User: A tyrosine sits among the nonpolar side chains on a sheet of PhnG, a phosphonate C-P lyase system protein from a Rhodospirillaceae bacterium. What are the sequences of this target and its minibinder?

Target: MNNSPFKYPLETKKRQEWLSIISKSPTDLVSKLWASFPNKPTWNHLRSPEIGMVMVRGKAGGGGAGFNIGEMTVTRAAIRLQNGIAGIGYVRGRSKDHAEICAVLDAMLQDNTKYKEAERLVIEPLRKCLNEGNKKKSRKSANTKVEFFTMTRGD

Starting binder: SSITITFDEEGDDLFKNNELLRIMVRNLFDDIEDFVYDLSDGEIGEVEVKVSTKELIKFFKDFLKEIRQ

The two are predicted to dock like this:
């Protein structure tokens, strides 16, 4: 169901970016940058890392009937820092560590006292790597359209 | 080649009223696109993808309950 306890749109856009950056970055790089991060906070699990699946349906061009394309594995976690700030993480794949690191970083980035260090030491390096990869992907993906809001009446 | 992704649930402003859910779904979208591209082995003509909105909302909503206190 709908819930609206979360922060306002400006902070939401920044949060969307850092969640995307962390979740789409290579697990090994995320783990390496996190291992080197100084003065990590303490946290507890609200939801221990859990591997799940998302069913994806579709049809190939030329008028094929709808069918299941496959199940996409997604790992998710939620944590709360000792200072009370909660964070969420989810990544494609089965890496429980990656999902947990994402959740902890999400919480740290919401904390004004930790934001600059997390941004500089983790998010900026990850963003740089993703921009290199996205350039290669963009050259391959010619015409991808997304209709998040075509949920009204099917037309 | 093109990929069109649609949701199967009729509705109004469901995602507008839950910004965190919208963030999670939007960020997962690129992973869905890559998943479909990988399954086609890069040989995409025109692909229409339908994602179950109910299952996706359930997947994240149970997760989101834990962080609301």
């Amino acid at each position: 169901m709908n819930n609206s306890p979360f922060k306002y749109p400006l902070e939401t856009k920044k949060r969307q970016e850092w969640l995307s950056i962390i979740s789409k970055s290579p697990t090994d790089l995320v783990s390496k940058l996190w291992a080197s991060f100084p003065n990590k906070p303490t946290w507890n699990h609200l939801r221990s890392p859990e591997i799940g699946m998302v069913m994806v349906r579709g049809k190939a061009g030329g008028g094929g009937a709808g069918f299941n394309i496959g199940e996409m594995t997604v790992t998710r976690a939620a944590i709360r820092l000792q200072n009370g700030i909660a964070g969420i993480g989810y990544v494609r794949g089965r890496s429980k560590d990656h999902a947990e690191i994402c959740a902890v970083l999400d919480a740290m980035l919401q904390d004004n006292t930790k934001y600059k260090e997390a941004e500089r030491l983790v998010i900026e390096p990850l963003r740089k790597c993703l921009n290199e990869g996205n350039k290669k992907k963009s050259r391959k993906s010619a015409n991808t359209k997304v209709e998040f809001f075509t949920m009204t009446r099917g037309d | 080649s093109s990929i069109t992704i649609t949701f199967d649930e009729e509705g109004d402003d469901l995602f507008k009223n839950n910004e965190l859910l919208r963030i999670m779904v939007r960020n997962l979208f690129d992973d869905i696109e890559d998943f479909v591209y990988d399954l086609s082995d890069g040989e995409i003509g025109e692909v229409e993808v339908k994602v179950s909105t109910k299952e996706l909302i359930k997947f994240f909503k149970d997760f989101l309950k834990e962080i609301r206190q």

Expert: That tyrosine is the target's Y90, which meets the binder's second helix. The structures here are models, so every effect on binding is a prediction.

User: What does the first candidate, with the binder substitutions D31L/E66L, do?

Expert: It outperforms the start in silico, and both substitutions carry forward. In the second helix, D31 touches the target's M72, while leucine also reaches Y90, V91 and R92, plausibly suiting this largely nonpolar patch. In the third helix, position 66 trades a salt bridge with target R47 for contact with L46. The pose shifts, and neither substitution can take sole credit.

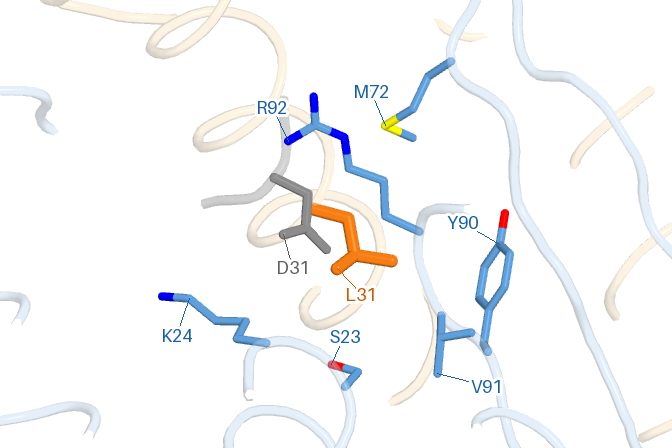
D31L beside target M72, Y90, V91 and R92, with the old side chain gray, the new orange and target residues blue. These views use one predicted model apiece and draw its polar contacts as dashes; the discussion ignores those that don't recur across predictions.

User: And V47L/K58H?

Expert: The pair is predicted to be harmless, without a gain, so the best design so far stands. On the binder's second strand, L47 rests against target I69, which valine only grazes. H58 loses lysine's faint contact with target R76.

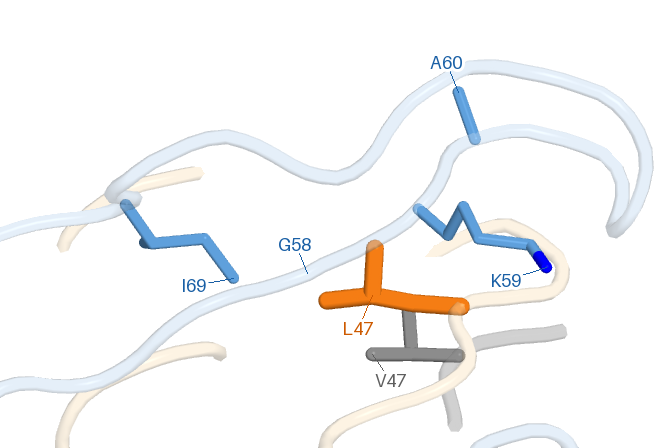
V47L near target G58, K59 and I69, with the old binder laid onto the new pose.

User: What about F7H/G42D?

Expert: Predicted binding is about level, and neither is kept. Both lie in loops. F7 only brushes target M151 and T152 in this pose, and histidine loses even that. Position 42 stays clear of the target.

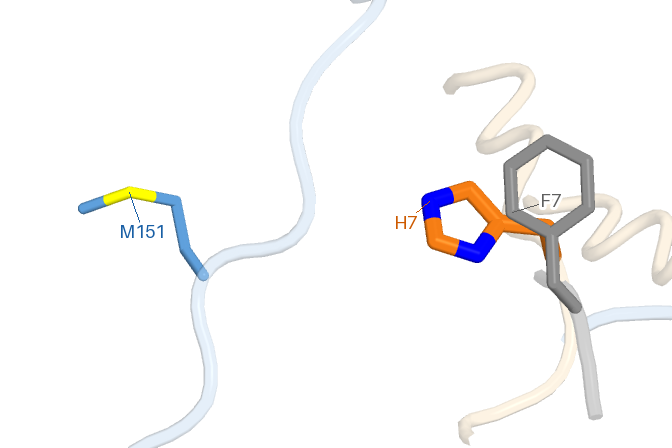
F7H near target M151.

User: How does L31F/D34N fare?

Expert: It ties with the best design so far in silico and is set aside. F31 keeps leucine's partners and adds target S23, while position 34 stays marginal near target R92. The patch seems to accept either nonpolar side chain.

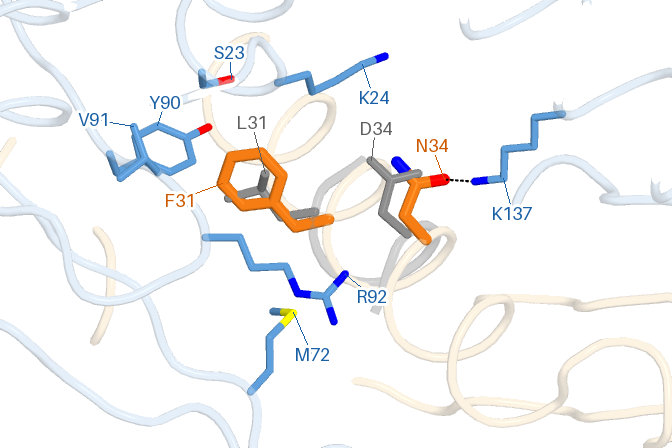
L31F/D34N among target S23, M72, Y90, R92 and K137.

User: What happens with E46K/F59M?

Expert: The predicted effect is neutral, so neither stays. Loop residue K46 gains a backbone hydrogen bond to target G61. In the third helix, M59 retains target Y90 and the hydrogen bond to R76, but loses phenylalanine's contacts with V54 and V74.

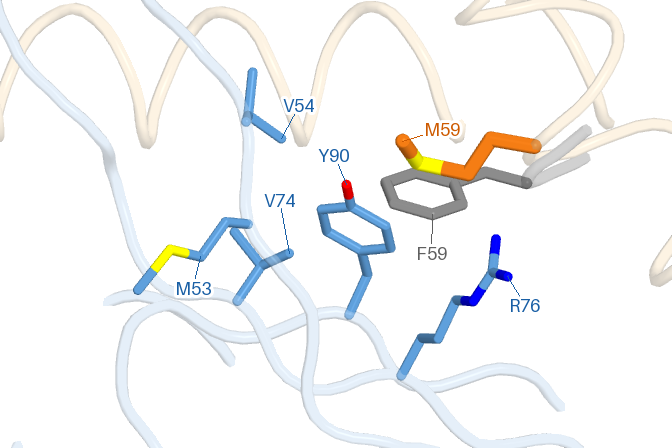
F59M near target V54, V74, R76 and Y90.

User: And M24W/L31F?

Expert: This candidate is predicted to bind about as well, and is not adopted. In the second helix, W24 meets target I88 as methionine does, and F31 again adds target S23. The pose moves, but the extra bulk brings no evident benefit.

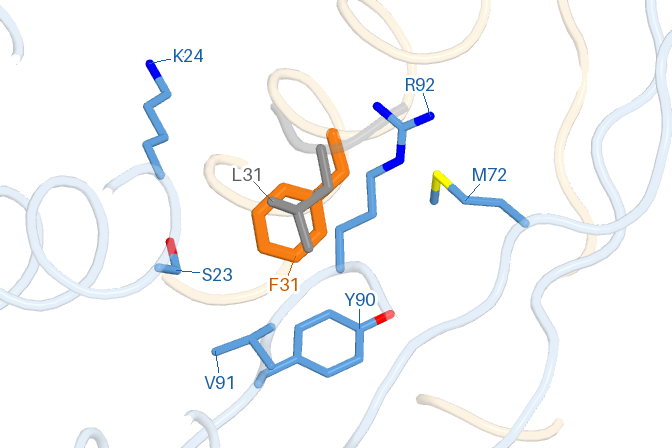
L31F beside target S23, M72, Y90 and V91.

User: What of E9N/D38E/F59L?

Expert: These are predicted to be harmless but no help, and are left out. N9, in the first helix, newly touches target T150. E38 preserves aspartate's salt bridge with target R92, while L59 keeps target V54 and R76 but releases V74 and Y90.

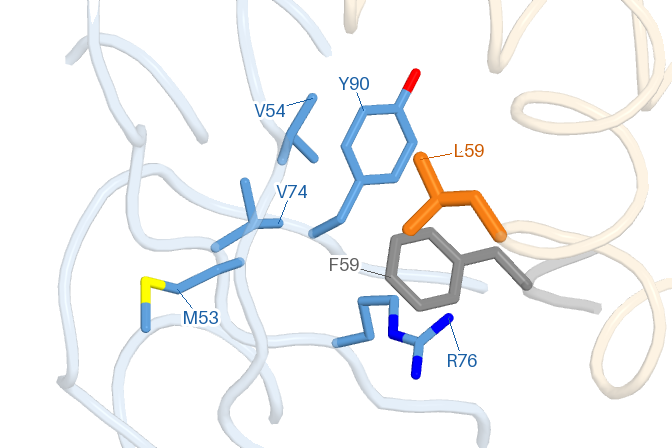
F59L near target V54, V74, R76 and Y90.

User: What does F63L do alone?

Expert: It is predicted to bind far better and joins the best design so far. In the third helix, F63 presses against target R76, A77, A78 and I88, whereas leucine only skims L46, A78 and I88. The pose shifts, with binder T6 gaining a backbone hydrogen bond to target T150, and binder E48 one to K59. Local contacts don't explain the gain; perhaps the smaller side chain lets the whole binder settle more favorably.

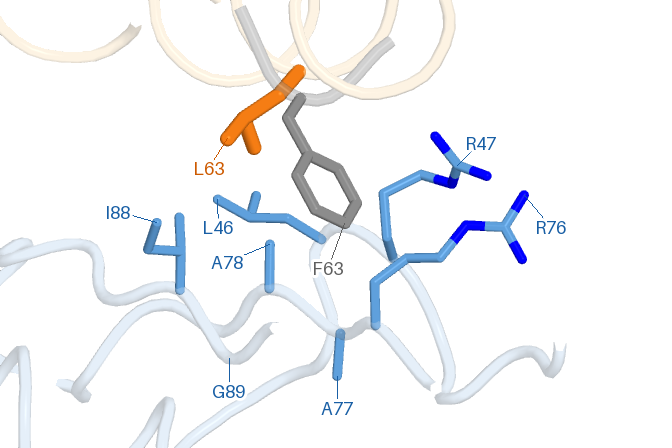
F63L among target L46, R76, A77, A78 and I88.

User: And R26H/E33K/F59Y?

Expert: The combination is predicted to be helpful, and all are retained. In the second helix, H26 keeps target Q16 but loses F6, and K33 gives up glutamate's contact with target K140. Y59 holds target R47 and R76 but leaves A77. These losses don't explain the improvement, though the shifted pose brings binder N27 and L28 against target Y90, which may contribute.

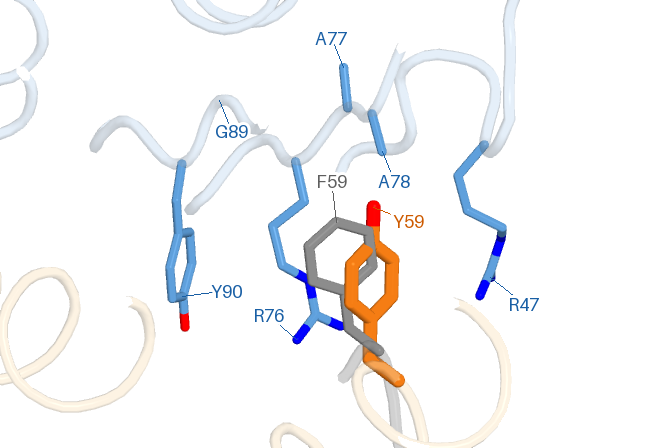
F59Y near target R47, R76, A77 and Y90.

User: How about D8P/V25F?

Expert: It underperforms in silico and is dropped. Loop residue P8 gains contact with target F149 and T150, while F25, in the second helix, loses valine's light touch on target M151. The pose changes and binder N27 leaves target Y90. Proline's rigidity or phenylalanine's bulk could be responsible.

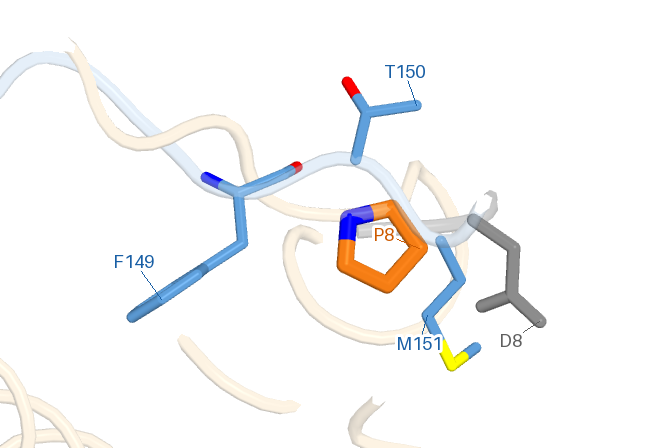
D8P near target F149, T150 and M151, with the old binder laid onto the new pose.

User: What comes of D12M/K50L?

Expert: Binding is predicted to be better, so both carry forward. In the first helix, M12 exchanges aspartate's salt bridge with target R153 for contact with M151, and binder E9 takes over the bridge. On the second strand, L50 keeps the backbone hydrogen bond to target R57 and lies against R57 and K59. Removing lysine's positive charge beside K59 probably relieves repulsion, though the substitutions are not separated.

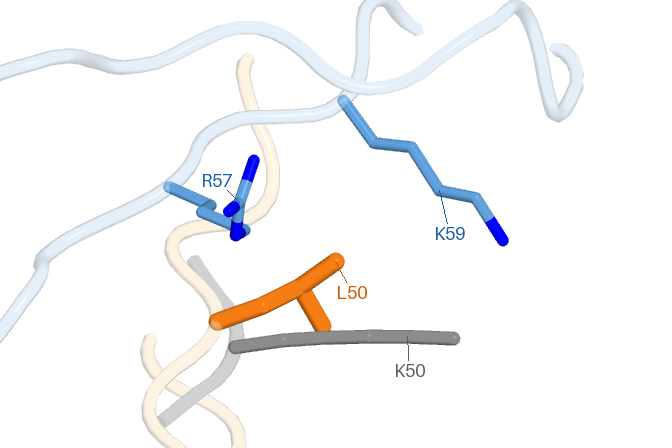
K50L beside target R57 and K59.

User: And D30E/G45E?

Expert: The models show no real change, and neither is kept. In the second helix, position 30 swaps a hydrogen bond to target S20 for a salt bridge with K24, possibly an even trade. Loop position 45 stays off the target.

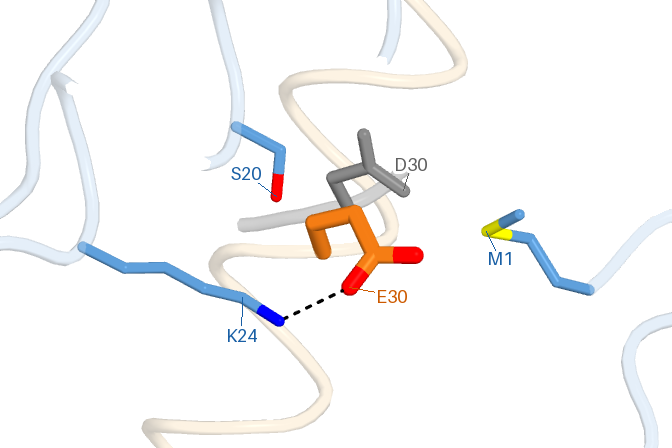
D30E near target S20 and K24.

User: What about G11V/S52G?

Expert: This pair is predicted to be very harmful and is discarded. Position 11 has no lasting target contact either way, and G52, on the second strand, gains a backbone hydrogen bond to target M55. Yet binder E9, M12 and F15 lose their respective contacts with target R153, M151 and F149. Valine may disturb the first helix, or glycine may loosen the strand.

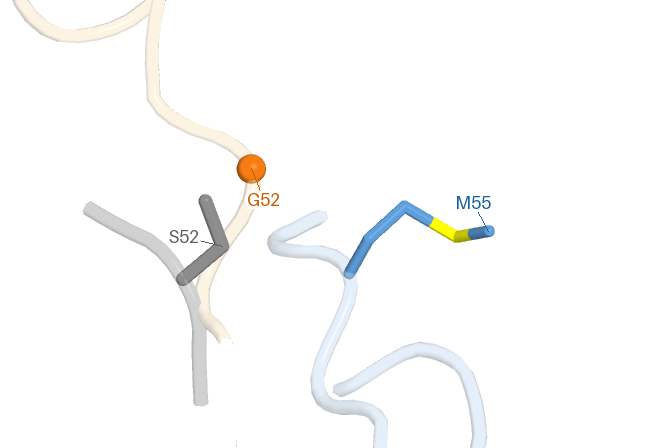
S52G beside target M55.

User: How does F7G/F15M compare?

Expert: It is predicted to bind worse, so neither is taken up. F7 now lies against target M151, with backbone hydrogen bonds to T152 and G154; glycine offers only a backbone bond to M151. In the first helix, F15 contacts target F6, F149 and M151, while methionine merely grazes F149. Losing the rings plausibly weakens this nonpolar cluster.

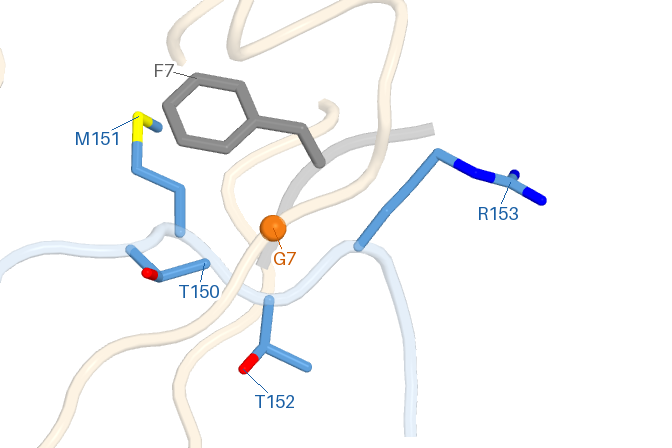
F7G near target T150, M151, T152 and R153.

User: And S2K/T6D/G11V?

Expert: The candidate underperforms in silico and is passed over. On the first strand, previously unengaged position 2 forms a salt bridge with target E147, and D6 meets target M151 where threonine skims T152. V11 again finds no partner, and binder E9 and M12 again lose their contacts. That casts suspicion on G11V without isolating it.

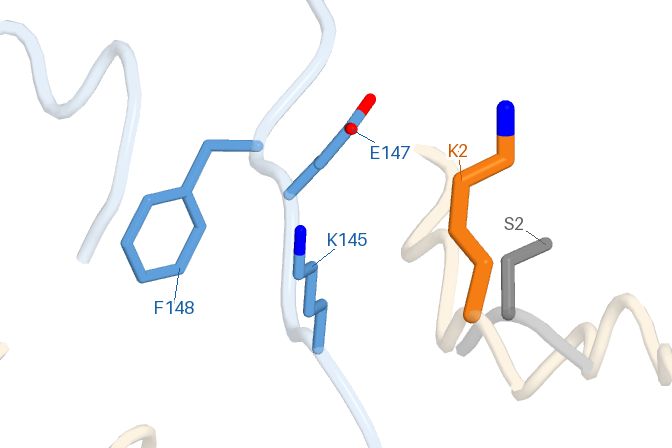
S2K near target K145, E147 and F148.

User: What does F29M do?

Expert: It is predicted to be harmless, with no advantage, and is not kept. This second-helix position retains target F148 and exchanges E147 for V146. Binder M12 and F15 lose contacts here too, perhaps offset by new backbone bonds from binder I3 to target K145 and E147.

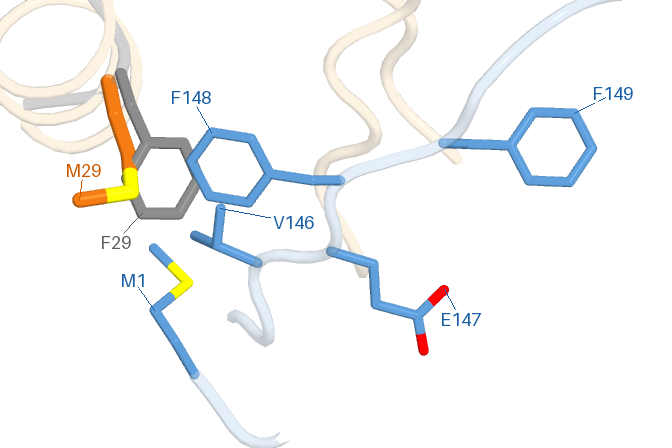
F29M near target V146, E147 and F148.

User: Which design is best overall, and what does this target want?

Expert: The best carries D12M/R26H/D31L/E33K/K50L/F59Y/F63L/E66L and is predicted to bind far better than the start.

Its sequence: SSITITFDEEGMDLFKNNELLRIMVHNLFDLIKDFVYDLSDGEIGEVEVLVSTKELIKYFKDLLKLIRQ

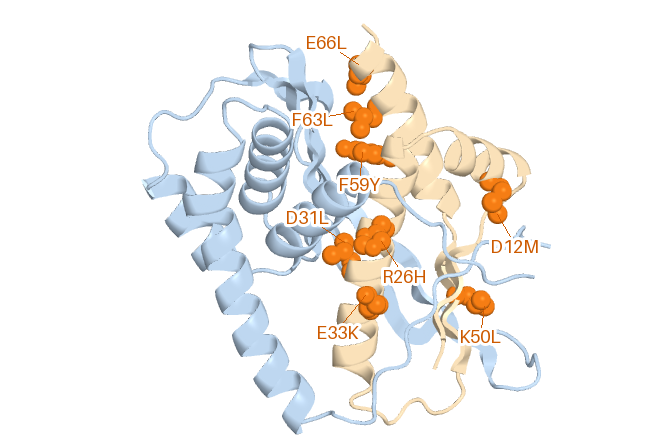
The final complex, with the target pale blue, the binder pale orange and side chains that differ from the start as orange spheres.

The predictions favor nonpolar binder side chains at 28, 31 and 35, covering the target's sheet around V54, V56, M72 and Y90, with acids at 34 and 38 facing target K137 and R92. They favor leucine over phenylalanine at binder 63, the only gain traced to a single substitution. The binder's second strand pairs with target R57 and K59, where an uncharged residue at 50 appears preferable. Binder F7, M12 and F15 supply nonpolar contacts around target F149 and M151.

Combinations best avoided are those that remove the rings at binder 7 and 15 together, put valine at 11, or pair proline at 8 with phenylalanine at 25.